# Minibinder substitutions against Streptococcus thermophilus adenylate kinase

Target adenylate kinase: MNLLIMGLPGAGKGTQAAKIVEEFGVAHISTGDMFRAAMANQTEMGRLAKSFIDKGELVPDEVTNGIVKERLAESDIAEKGFLLDGYPRTIEQAHALDETLKALDIKLDGVINIEVNPESLVERLSGRFICRSCGSTYHKVFNPTKVEGTCDVCGGHEFFQREDDKPETVKRRLDVNIAQGEPIIAHYRELGLVSDIQGNQDIDDVFADVKKAIAAIK

Starting 65-residue minibinder: SLSDRVEEVKREFGNNYNKFMGNFLRLLLQADPNDPETQRLTALFDSLKKEYELEDDDFMPFFRR

Modelled complex:
């Protein structure tokens, strides 16, 4: 079973990816892990990526695409299948993936798209707050303190919000990710591969819908 | 040292968890993977990724910059 997983920041993509890997035994392929493995193993593309990273330069898409091709050519992929997470991130990378899969004689079976409307995602991300004294994490709606203004764990009264959870920062991230993701989803929707999953549910209910979608691919 | 470099990144970006973790990953990728310090800090990175509830999509944009 060869899958992509997609979703905007805060949609629960990572939680669902972990559940898919556990349930179906596919190889989880995340971009960070691919880079670490390729560079640690000193593969052809890993060495090239390191040369850019050491200079403080952006890694070109050709190198990123090459790392993906190296990973997808490994024998465990033919045995287990895969779940690609965080790639492709651009339409150009999606076309490169299509060419890679064709060259390797691999069929993409489906794209799991976790949908949550952007307004709900702002609430999910910007509602987090952290106890300054002990580091315990809360959410204004989904996991508030038992007593307002008092940490459940240490009794502290000072809290902070992560700088990257501020609403204006979250909105900018969402706008960028929507613009990048729309052409990719459209591409795979035209191929009949997309399963849209309502992400605004409890985790287990979202996963039940994911399992139904994967079962329908058969 | 690699630990000193990680502390500098933490001082600069510590309240922006995505930027911190993206730059932390860059430092790990530049380091010798066989050095015990690198291996210990890689384990810390993985622990913090889980603690901060981050996905690669969250911090990888800052790794590339």

The target site includes a hydrophobic patch (F35, M39, I53), basic side chains (K13, R36, R89, R128, R162) and an acidic stretch (E163, D164, D165). Every structure and binding outcome here is computed, not measured.

## D57S

Binder D57, in helix 4, forms salt bridges with target K13 and R89 but lies near D85. Hypothetically, would D57S make binding worse or better?

Prediction: Neither. Serine hydrogen-bonds to target K13, and relief from repulsion may offset the lost salt bridges. D57 stays.

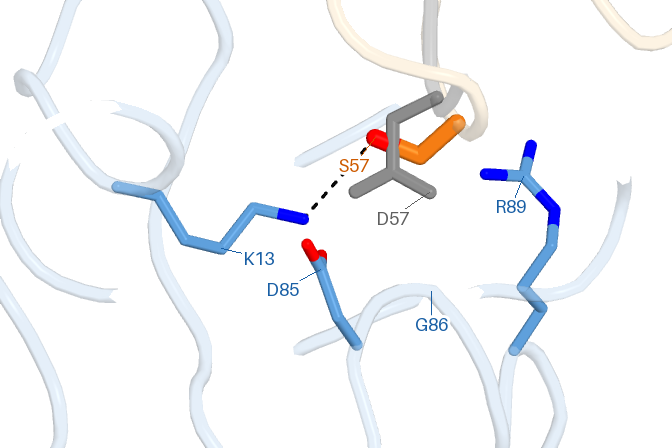
D57S near target K13, D85 and R89, with the old side chain gray, the new orange and target residues blue. Throughout, dashed lines are the polar contacts of just the one model drawn; only those that persist from model to model count as bonds in the text.

## L54D

Binder loop residue L54 grazes target R162. What is the net effect of L54D on binding?

Prediction: A net loss. The variant cannot be placed reliably on the target, so contacts offer no explanation.

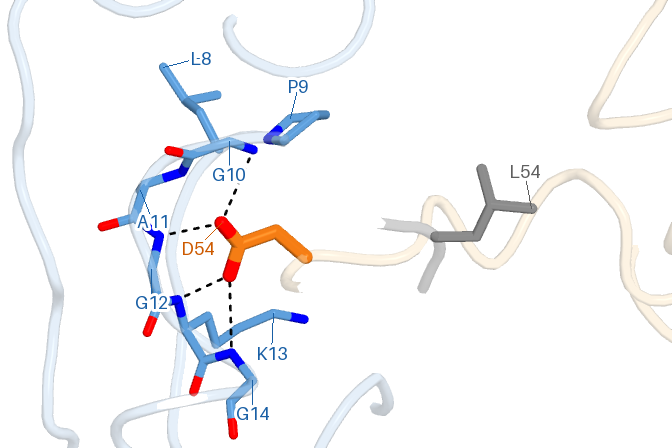
L54D near target P9 and K13, with the old binder overlaid on the new pose.

## N16S, Y17K and F63V

Binder loop residue N16 rests on target D164, Y17 (helix 2) on I130 and R162, and F63 (helix 4) on I53. Are N16S, Y17K and F63V together likely to make the binder stickier?

Prediction: No, likely unchanged. S16 hydrogen-bonds to target D164 and K17 pairs with D165, while V63 hardly reaches I53. Gains and losses may cancel, and the starting design stays.

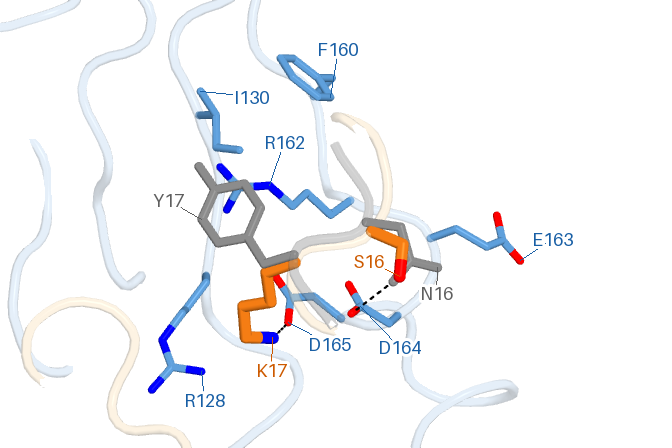
Y17K and N16S near target R162, D164 and D165.

## N15S

Binder loop residue N15 bonds backbone to backbone with target E163. Does N15S send binding up, down or leave it flat?

Prediction: Flat. Serine keeps that bond and adds another to E163, suggesting the backbone matters most here. N15 stays.

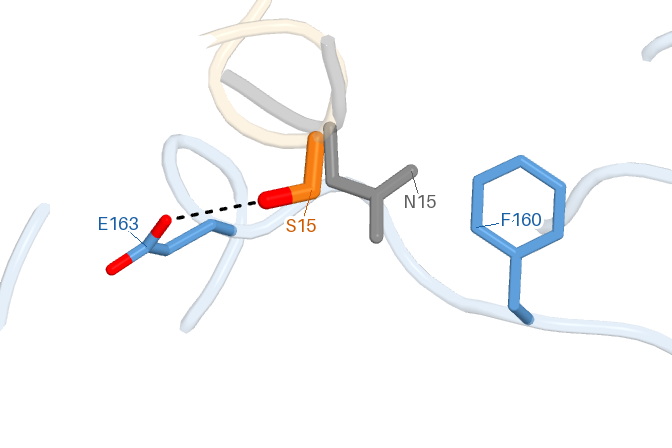
N15S near target F160 and E163.

## Y17K

Binder Y17 lies against target I130 and R162. Does Y17K alone give better affinity than the best design so far?

Prediction: Yes, better affinity, and Y17K is carried forward. Lysine retains a backbone hydrogen bond to target D164 and forms salt bridges with D164 and D165. A slimmer polar side chain may suit this charged patch better than tyrosine.

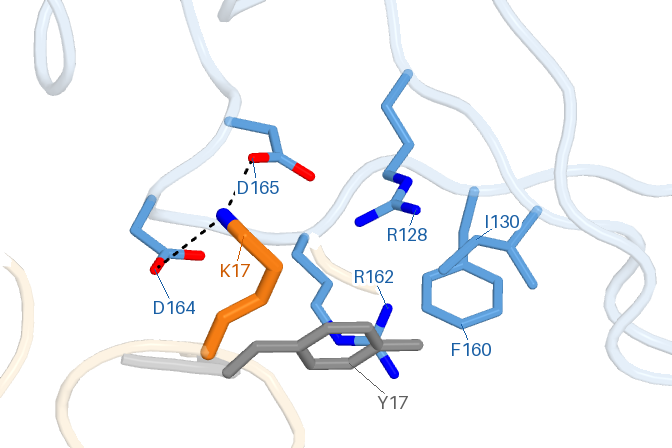
Y17K near target I130, R162, D164 and D165.

## L29W, Y52D and R65Y

Binder L29 (helix 2) contacts target R36, M39 and I53, Y52 (helix 3) hydrogen-bonds to R162, and terminal R65 pairs with D61 and E92. Should L29W, Y52D and R65Y together count as a gain-of-binding variant?

Prediction: No, it loses binding heavily. W29 still covers the hydrophobic patch and D52 pairs with target R128, but Y65 finds no lasting partner. Losing R65's salt bridges may contribute, though no substitution is isolated.

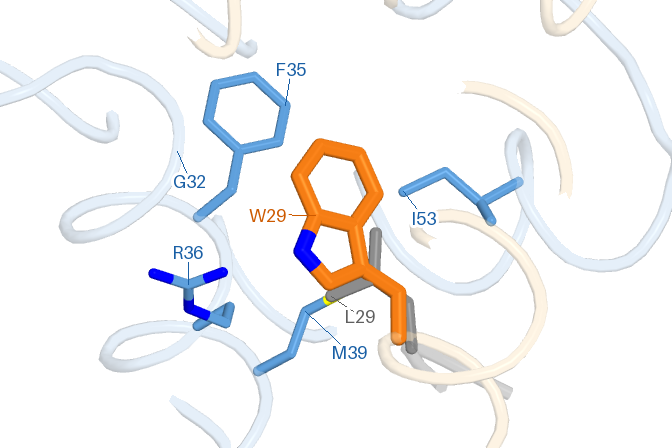
L29W near target F35, R36, M39 and I53.

## L25M

Binder L25, in helix 2, leans on target R36. Would L25M make binding worse or better?

Prediction: Worse. Methionine meets target G32 instead, where its flexible chain may be a poor replacement for leucine's packing.

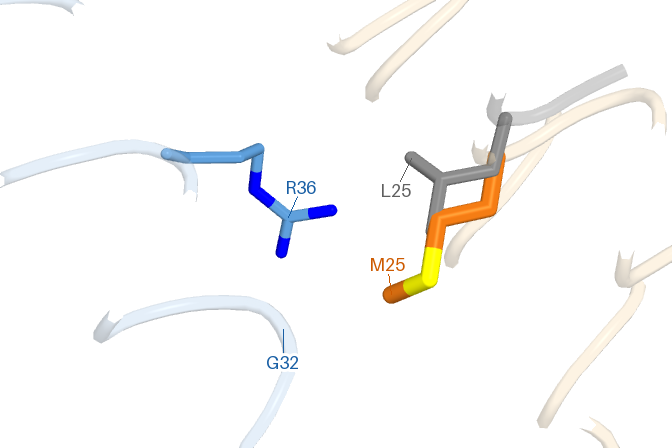
L25M near target G32 and R36.

## L25F

The same binder leucine, against target R36, now becomes aromatic. What is the net effect of L25F?

Prediction: A net gain in binding, and L25F is kept. Phenylalanine also meets target G32, so that contact alone cannot explain the gain. A flat, rigid ring may cover the glycine backbone better than methionine does.

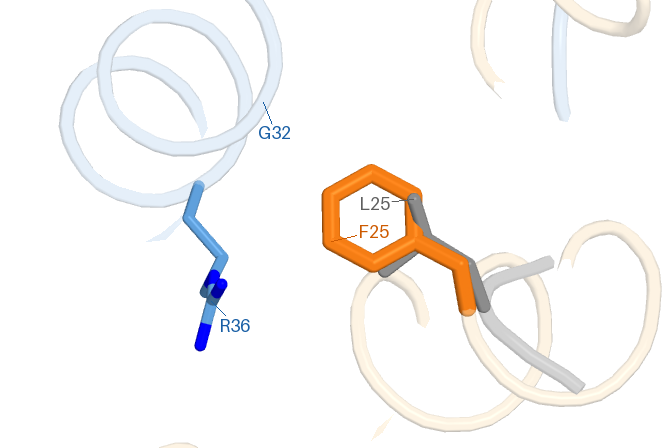
L25F near target G32 and R36.

## N16S, N18S and R64T

Binder N16 and N18 (helix 2) contact target D164. Binder loop residue R64 lies against target T31, F35, T64 and R89. Are N16S, N18S and R64T likely to make the binder stickier?

Prediction: Yes, slightly, and all three are kept. S16 makes only light contact, and S18 preserves a backbone bond to target D164. Binder T64 touches target F35 and hydrogen-bonds to target T64. Removing a positive charge beside target R89 may help, but the credit cannot be divided.

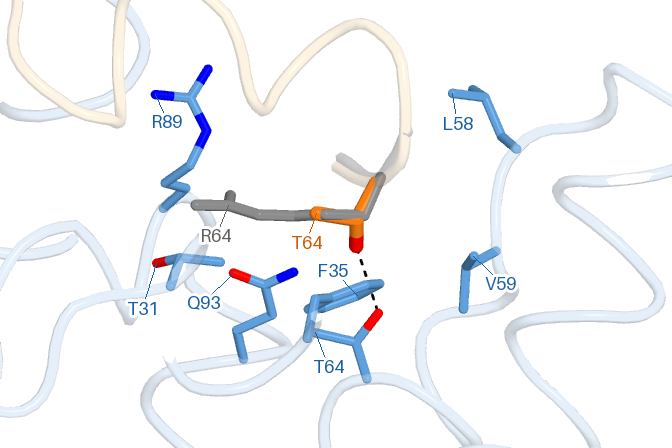
R64T near target F35, T64 and R89.

## F63V

Binder F63 touches target I53 and bonds backbone to backbone with V59. Up, down or flat: how does F63V affect binding?

Prediction: Slightly up, and F63V is kept. Valine retains the backbone bond and meets target F35, while binder R26 gains contacts with target I53, G56 and E57. The smaller side chain may let its neighbors settle closer.

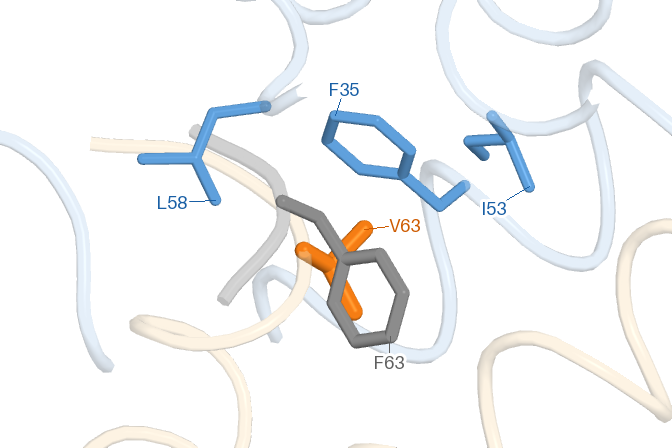
F63V near target F35, I53 and L58.

## E55D, M60S and T64I

Binder loop residue E55 pairs with target K13, and M60 (helix 4) covers T31, G32 and F35. Binder T64 hydrogen-bonds to target V59 and T64. Do E55D, M60S and T64I improve affinity?

Prediction: No, poorer affinity. The shorter D55 and S60 scarcely reach the target, and I64 touches target F35 without threonine's hydrogen bonds. Any of these losses could be responsible.

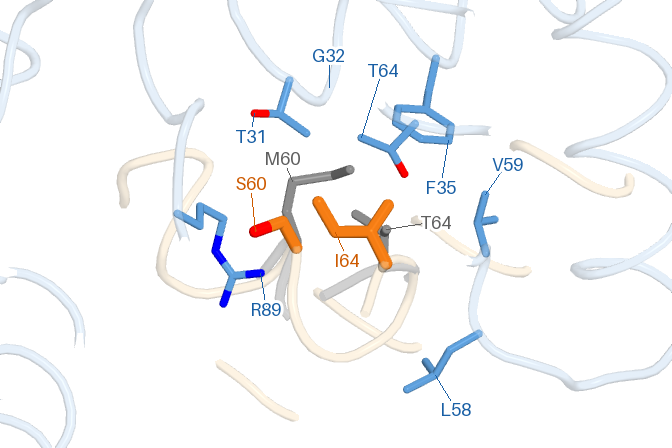
T64I and M60S near target T31, F35, V59 and T64.

## S18F, N34D and F62E

Binder S18 has a backbone bond to target D164, loop residue N34 has no stable partner, and F62 (helix 4) brushes target L58. Do S18F, N34D and F62E make a gain-of-binding variant?

Prediction: No, it loses binding. E62 pairs with target R89, F18 lies against D164 and R173, and D34 remains unengaged. Backbone bonds from binder positions 15 and 18 to the acidic stretch disappear, perhaps outweighing the additions.

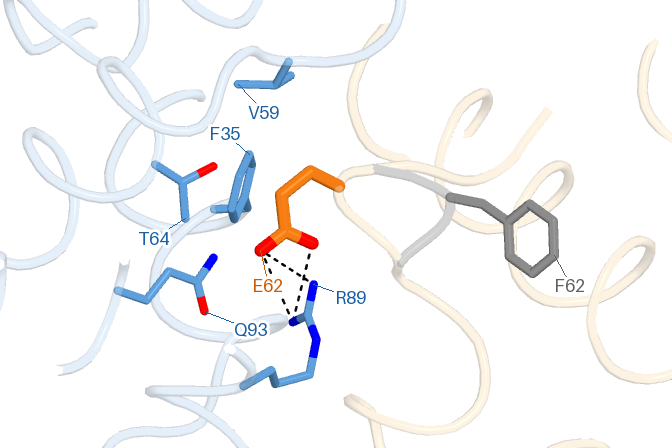
F62E near target V59, T64 and R89, with the old binder overlaid on the new pose.

## S18K, V63L and T64Y

Binder S18 bonds to target D164, while binder V63 and T64 both contact target F35 and V59. Would S18K, V63L and T64Y make binding worse or better?

Prediction: Worse. K18 approaches the target's positive R173, L63 leaves target F35, and Y64 trades hydrogen bonds for broader packing. Repulsion or added bulk could be the cause.

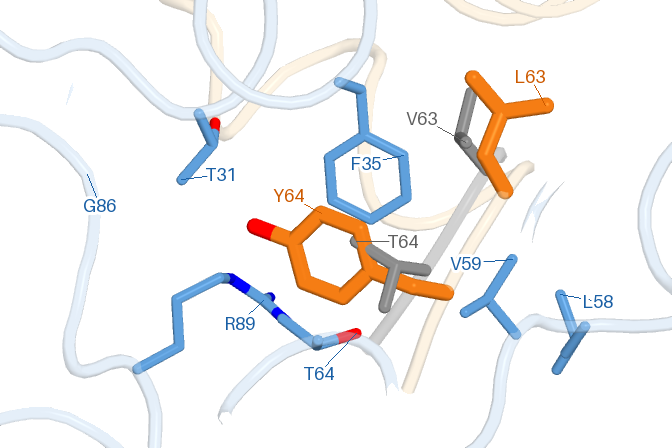
T64Y and V63L near target T31, F35, V59 and R89.

## D56L

Binder D56, in helix 4, hydrogen-bonds to target S30 and the backbone of G32. What is the net effect of D56L?

Prediction: A large net loss in binding. Leucine sits against the same residues without bonding to them, probably leaving polar groups covered and unsatisfied.

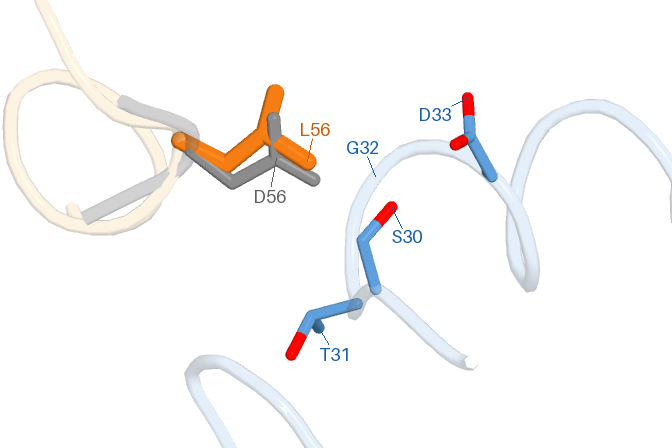
D56L near target S30 and G32.

## R26V

Binder R26, in helix 2, hydrogen-bonds to the backbone of target I53 and E57. Is R26V likely to make the binder stickier?

Prediction: No, likely unchanged. Valine only skims target I53, but binder Q30 gains bonds to target K50 and I53, possibly compensating. R26 stays.

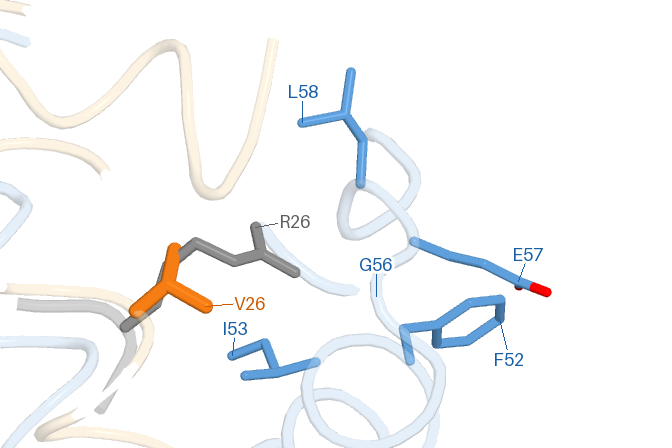
R26V near target I53, G56 and E57.

## F45H

Binder F45, in helix 3, lightly touches target R36. Up, down or flat: how does F45H affect binding?

Prediction: Flat. Histidine makes no persistent target contact, suggesting a peripheral position. F45 stays.

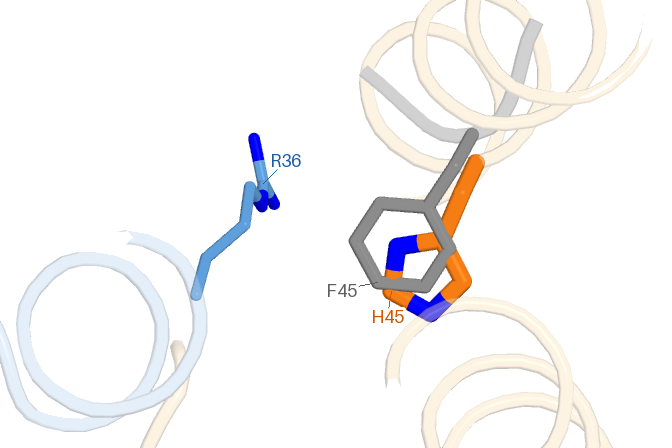
F45H near target R36.

## K17R, R40E and T42W

Binder K17 pairs with target D165. In binder helix 3, R40 has no stable partner and T42 grazes target R36. Do K17R, R40E and T42W improve affinity over the best design so far?

Prediction: No, about equal affinity, so none is kept. R17 pairs with target D164 and D165, W42 rests on R36, and E40 stays free. Repulsion between R17 and target R128 and R162 may offset the additions.

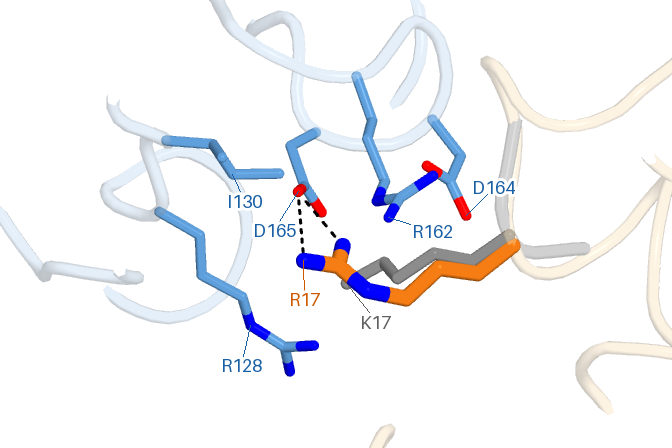
K17R near target R128, R162, D164 and D165.

## K17H

Binder K17 also lies against target R162 and D164, near the positive R128. Should K17H be considered a gain-of-binding variant?

Prediction: No, binding is neutral, and K17 stays. Histidine loses the salt bridge to target D165, keeps the backbone bond to D164 and hydrogen-bonds to R162. A full positive charge therefore seems optional here.

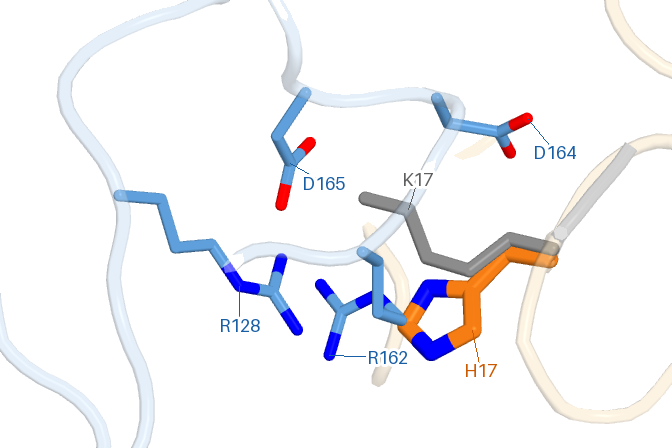
K17H near target R162, D164 and D165.

## Y17K, L25F, N16S, N18S, R64T and F63V together

The best design overall carries these substitutions and is predicted to bind far better than the start, with a confidently modelled interface. Context appears to matter, since N16S, Y17K and F63V together make little difference to the starting design.

Final sequence: SLSDRVEEVKREFGNSKSKFMGNFFRLLLQADPNDPETQRLTALFDSLKKEYELEDDDFMPFVTR

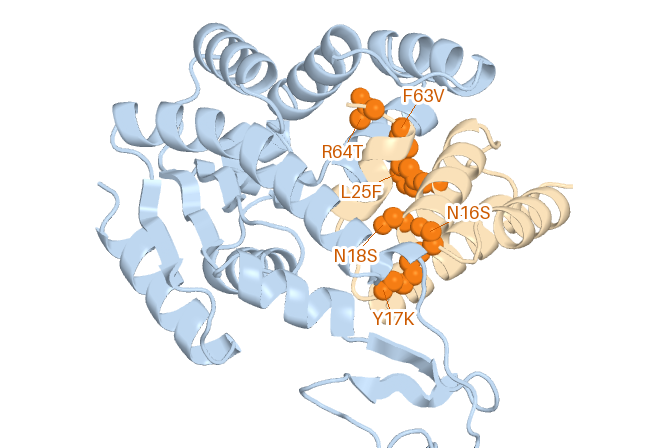
The final complex, target pale blue and binder pale orange, with substituted side chains as orange spheres.

## What this target wants

The predictions favor a hydrogen-bonding aspartate at binder position 56 and a flat ring at 25, both beside target G32. At binder position 17, lysine or histidine suits the charged surroundings of target D164, supported by backbone bonds from binder positions 15, 17 and 18.

Around target F35, the favored design places hydrophobic L29 and M60 alongside compact V63 and T64, while its E55 reaches target K13. Of these, only V63 is tested alone.

The predictions argue against leucine at binder position 56, methionine at 25 and aspartate at 54. Combined variants also suggest caution about shortening 55 and 60, enlarging 18 and 64, or changing 29, 52 and 65 together. An extra salt bridge or hydrogen bond does not by itself ensure better predicted binding.